Biochemist: A tryptophan stands out on the last helix of our target, a DUF3783 domain-containing protein from Clostridium. We start with a 69-residue minibinder.

Target: MTLNNDKLILIYGFNQEEIVNIGELVLSNKLVKFKVIDRHMGKMKIESIIQGLILPVAHGIVSNEKVVLFNNLDDEELEKTIKVFRNSVDRKTIFAVVTPTSIKWTFDDLLEHLVEERKWAERRKK

Starting binder: NDEEEIRERVESGNFAEYIPPNDGDDDDEDIRIFIKLYRTYLKILAAGGDEEKQREYLEEFMEVLREAQ

Structural biologist: That is target W120, which meets the binder's first helix. The binder's following loop runs along a target strand, and its second helix lies across L78 and I82. All structures and binding outcomes here are computed, with nothing measured experimentally.

Biochemist: I'll name mutations by binder position, comparing each mutant with the parent sequence, the best so far. Is Q69N predicted to bind tighter, looser or the same?

Structural biologist: The same. Either amide at the binder's tail only grazes target R124, so shortening it probably costs little.

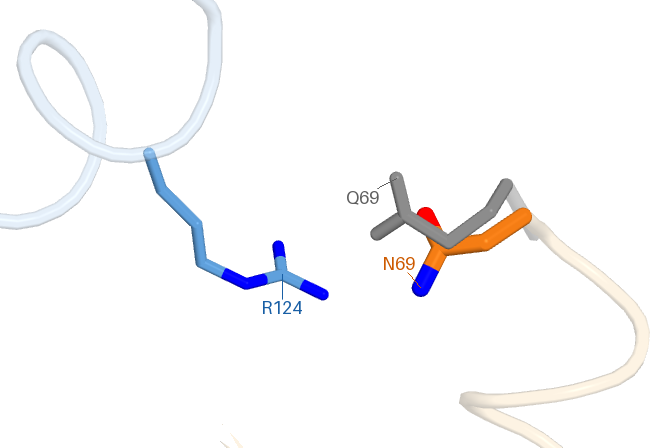
Q69N near target R124, with the old side chain gray, the new one orange and target residues blue. Here and below, any dashes link polar atoms that lie close in one sampled model; the text goes by what most predictions agree on, which may be fewer bonds.

Biochemist: Would you classify N22D/F34Y/I35N as affinity-enhancing, affinity-reducing or neutral?

Structural biologist: Strongly affinity-reducing in the prediction, with no reliable placement on the target. In the parent, loop residue N22 skims target R86, while F34 and I35 in the second helix cover target V97 and D75, L78 and E79, respectively. Making that greasy face polar is a plausible cause, but the mutations aren't separated.

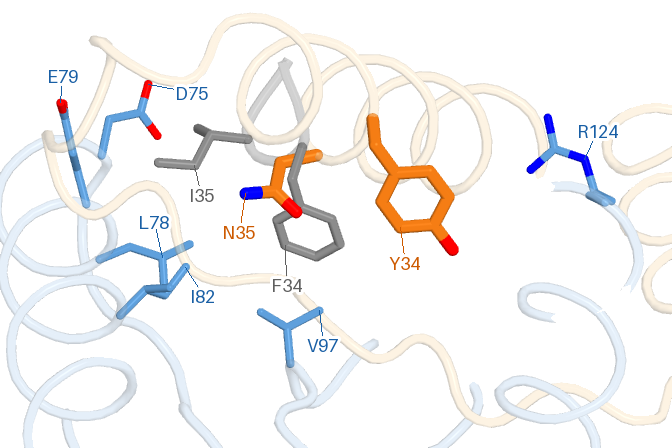
I35N and F34Y, overlaid on the parent's pose, near target D75, L78, E79, I82 and V97.

Biochemist: Is predicted binding enhanced by Y18N?

Structural biologist: No, diminished. The loop tyrosine nestles among target I94, E117, R118 and A121. Asparagine touches target L114 and hydrogen-bonds to its backbone, but seems too small to replace the ring.

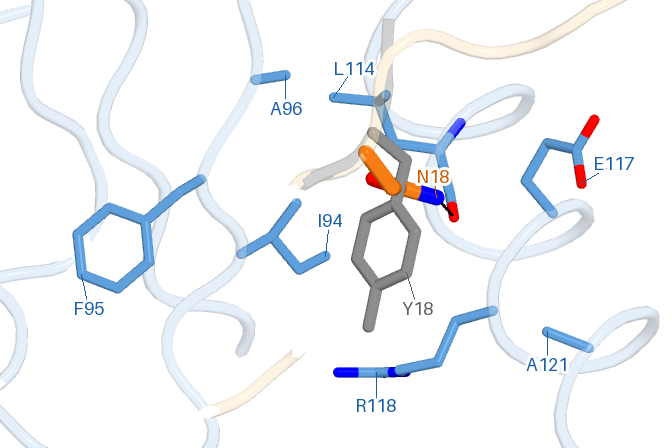
Y18N amid target I94, L114, E117, R118 and A121.

Biochemist: What's the verdict on N14Y?

Structural biologist: Predicted binding stays about the same. The loop asparagine brushes target W105, H113 and E117. Tyrosine rests against H113, but binder F15 leaves target W120, so gains and losses may cancel.

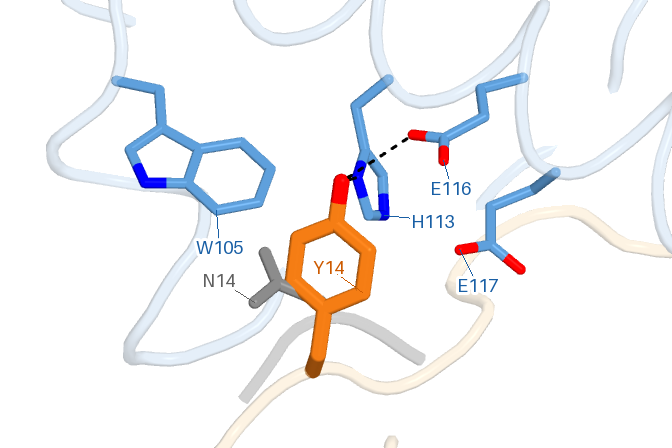
N14Y beside target W105, H113 and E117.

Biochemist: How does E17Y classify?

Structural biologist: Neutral for predicted affinity. Tyrosine gives up this loop glutamate's hydrogen bonds to target T99 and H113, but removes a negative charge near target E117 and leans on V97. The backbone pairing with V97 survives, and may matter more than the side chain.

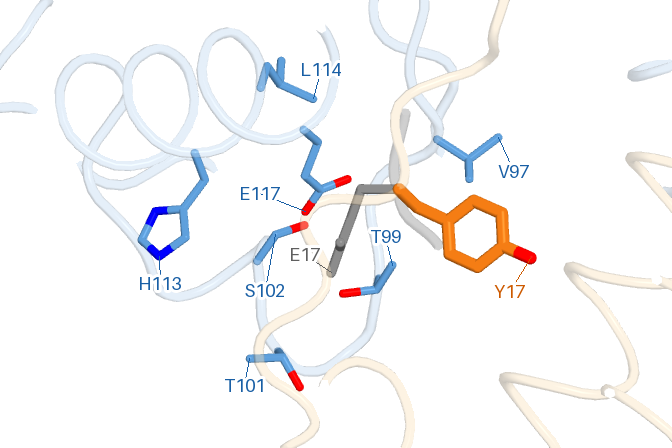
E17Y with target V97, T99, H113 and E117.

Biochemist: Does Y18G enhance binding?

Structural biologist: No, the model has it diminished. Glycine loses the ring's contacts and scarcely reaches target F95 and A96. Binder E17 also loses its backbone pairing with target V97, suggesting that the tyrosine steadies the loop.

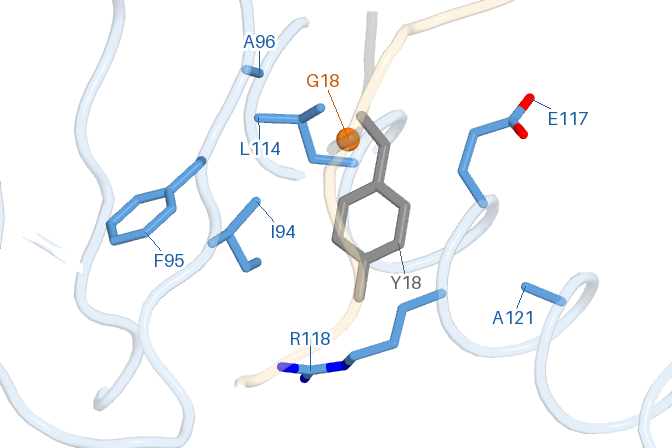
Y18G among target I94, F95, A96, E117, R118 and A121.

Biochemist: Tighter, looser or the same for E17W/I31R/R39Y?

Structural biologist: Much looser, by prediction. W17 keeps the backbone pairing. In the second helix, I31 touches target E79, I82 and K83, whereas arginine keeps only E79, forming a salt bridge. Y39 hydrogen-bonds to target D75 but loses R39's salt bridge there and its bond to the target L73 backbone. I suspect the helix mutations, though neither is isolated.

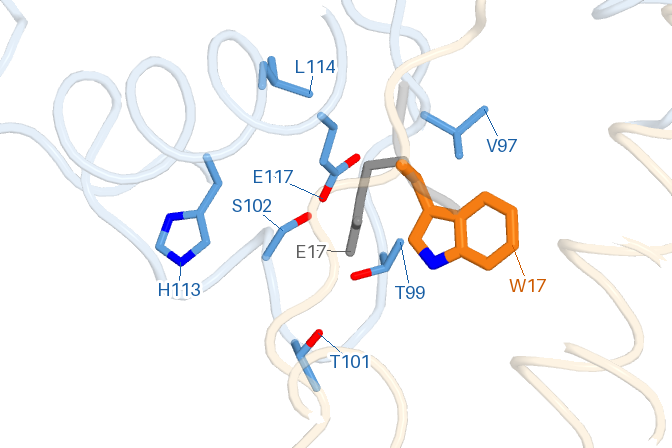
E17W near target V97, T99 and E117.

Biochemist: Which class does R9F/F15Y/Y18H fall into?

Structural biologist: Affinity-reducing, as modelled. In the first helix, F9 touches target E117, giving up R9's salt bridge to E116 and contact with W120. Y15 keeps W120 and adds E117. H18 retains E117 and R118 but misses I94 and A121. That fits the earlier losses at position 18, although any of the three could contribute.

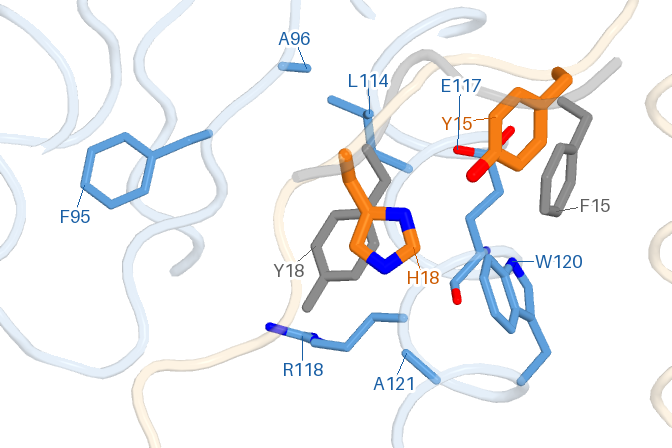
Y18H and F15Y beside target E117, R118, W120 and A121.

Biochemist: Is binding enhanced by P20E?

Structural biologist: No, it is predicted to weaken. Glutamate reaches target A121 and forms salt bridges with R124 and K125, but the backbone hydrogen bond to target R86 disappears. Proline's rigidity may shape the loop in a way exposed charge pairs can't repay.

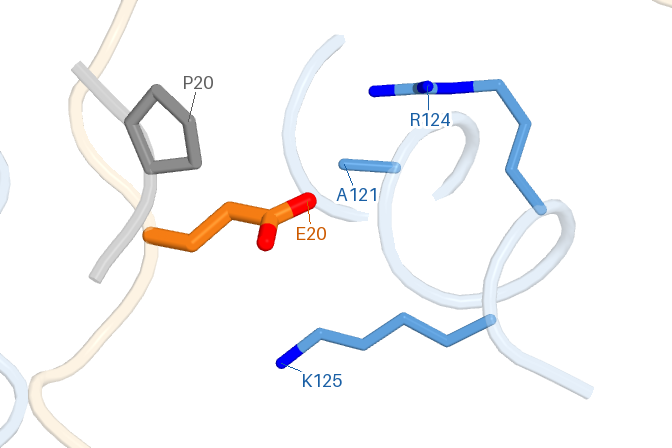
P20E facing target A121, R124 and K125.

Biochemist: Your verdict on I6V/F15L/A68S?

Structural biologist: Tighter in the prediction, so this becomes the parent sequence. V6 keeps target W120 but lets go of R124, and L15 shifts from W120 to E117. Position 68, in the third helix, makes no consistent contact either way. Binder A16 now meets target W105 and H113, and G13 hydrogen-bonds to target T101. The loop may sit better, but no single mutation can take the credit.

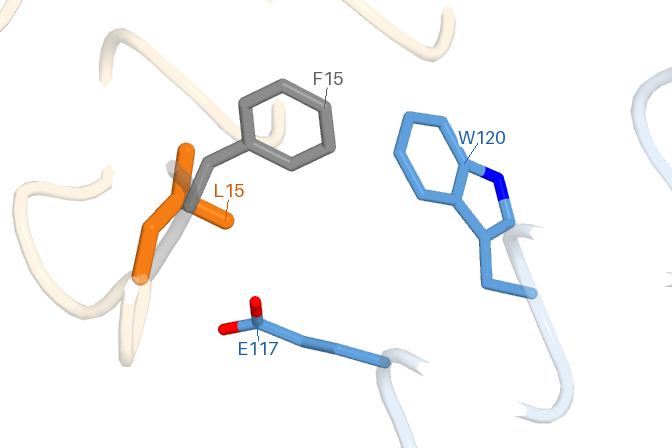
F15L near target E117 and W120.

Biochemist: How would you classify P21Y/I35N/L42I?

Structural biologist: Strongly affinity-reducing by computation, with no trustworthy bound arrangement. In the parent, P21 grazes target R86, I35 covers L78 and its neighbors, and L42 meets P100. Both mutants that lose their placement share I35N, which casts suspicion on it without proving the case.

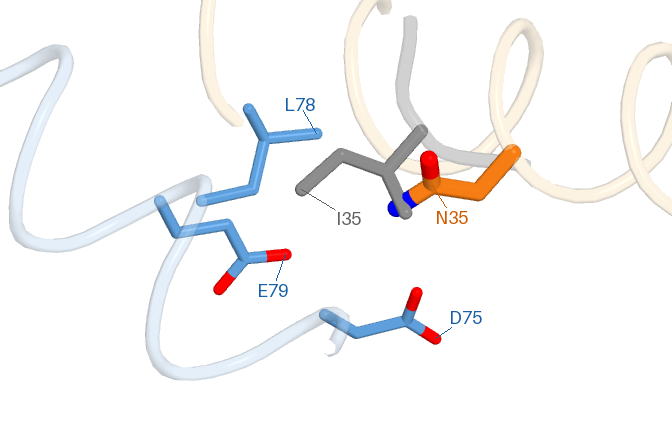
I35N with target D75, L78 and E79.

Biochemist: Does Y38F enhance predicted binding?

Structural biologist: Yes, and it joins the parent sequence. Either ring, projecting from the second helix, lies against target L78 and V97. Dropping the hydroxyl probably suits that nonpolar patch, since burying an unpaired polar group is costly. Binder I19 also gains contact with V97.

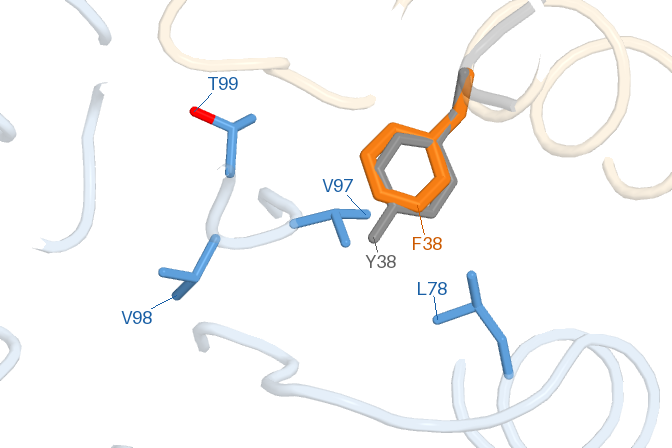
Y38F against target L78 and V97.

Biochemist: Is F34R tighter, looser or the same?

Structural biologist: Looser, the model says. Phenylalanine covers target V97, while arginine abandons it and only skirts target R86. Losing nonpolar cover and bringing positive charges together could both hurt.

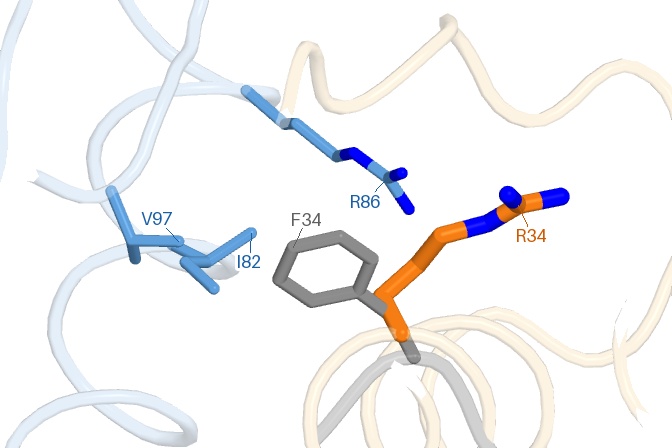
F34R near target I82, R86 and V97.

Biochemist: And the class for D2E/Y18L/R39L?

Structural biologist: Strongly affinity-reducing in the model. At position 2, in the first helix, the salt bridge moves from target R124 to R123. L18 keeps target E117 and R118 and adds L114, but loses I94 and A121. L39 touches target D75 without arginine's salt bridge or bond to L73. Those last two look costlier, though their shares are unknown.

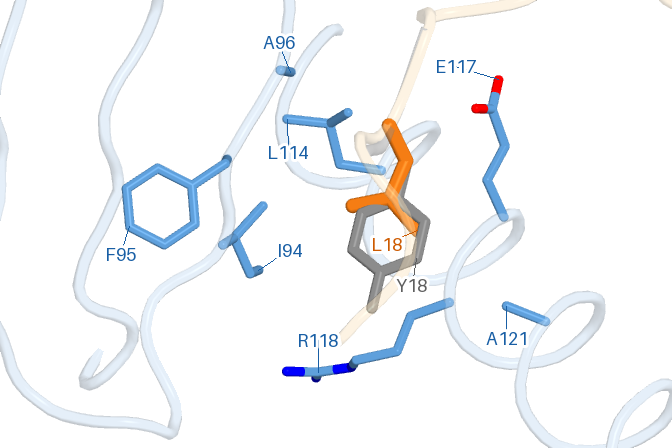
Y18L amid target I94, L114, E117, R118 and A121.

Biochemist: Is binding enhanced by E17M?

Structural biologist: No, predicted binding is essentially unaltered. Methionine reproduces the parent's contacts with target V97 and T99 and its backbone bonds to V97 and E117. As with tyrosine, the main chain seems to do the work.

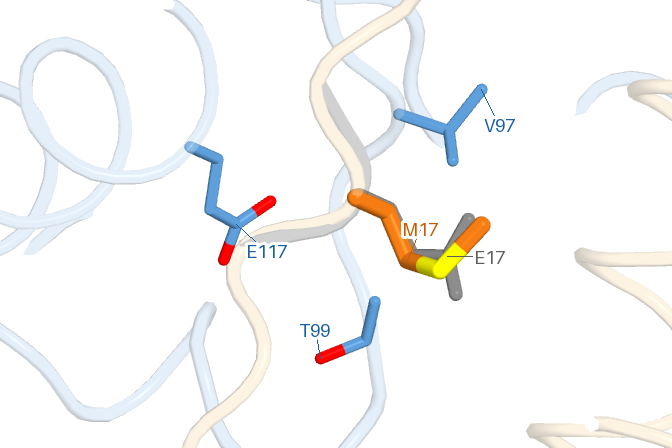
E17M beside target V97, T99 and E117.

Biochemist: What verdict does N22S/D25L/L45I get?

Structural biologist: Far looser, as computed. Position 22 still only skims target R86, loop position 25 has no lasting contact before or after, and I45 in the second helix sits closer to target P100 and T101 than leucine does. These contacts don't explain the drop.

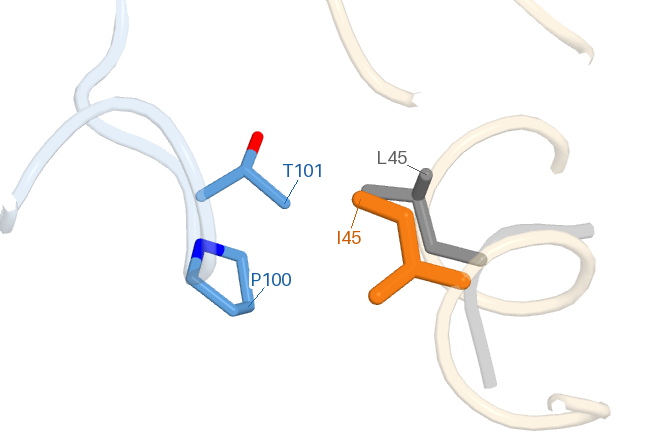
L45I next to target P100 and T101.

Biochemist: Where would you class D27T?

Structural biologist: As affinity-reducing, by prediction. The aspartate, at the start of the second helix, forms a salt bridge with target R86. Neutral threonine makes no stable contact, so the missing charge pair is the likely cause.

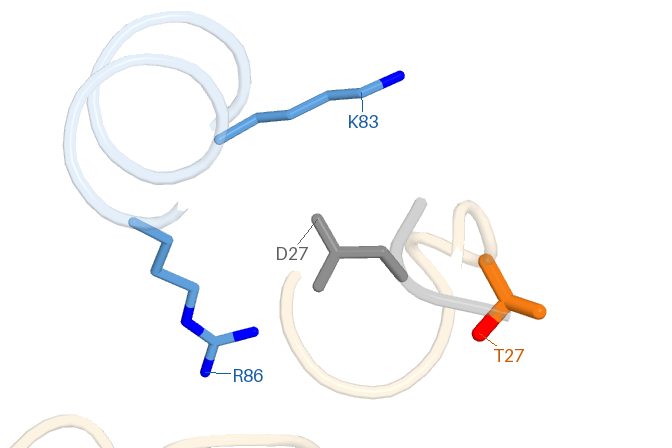
D27T near target K83 and R86.

Biochemist: Which design comes out best overall?

Structural biologist: The one carrying I6V/F15L/Y38F/A68S. It is predicted to bind far better than the start, with a confidently modelled interface.

Final binder: NDEEEVRERVESGNLAEYIPPNDGDDDDEDIRIFIKLFRTYLKILAAGGDEEKQREYLEEFMEVLRESQ

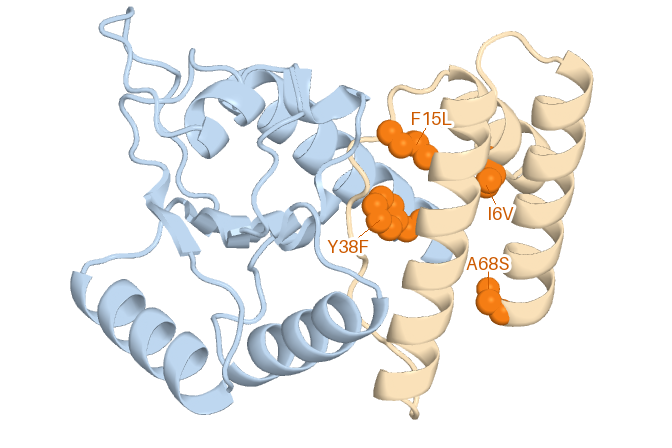
The final complex, with the target pale blue, the binder pale orange and side chains that differ from the start as orange spheres.

Biochemist: So what does this target want from a binder?

Structural biologist: The predictions favor a loop that pairs its backbone with target F95 and V97, through binder positions 19 and 17. Position 17 tolerates quite different side chains, but 18 does best as tyrosine and 20 as proline. I19, never varied, sits against target F70 and I82.

They also favor a nonpolar face on the second helix, with phenylalanines at 34 and 38 over target V97 and L78, and probably isoleucines at 31 and 35. Complementary charges flank it: binder D27 for target R86 and, less certainly, R39 for target D75. Binder E5, V6 and R9 surround target W120, with V6 and L15 supported only as part of a combined change.

They argue against shrinking Y18, putting polar or charged groups on that nonpolar face, removing the charge at 27, or trading the loop's proline at 20 for extra salt bridges.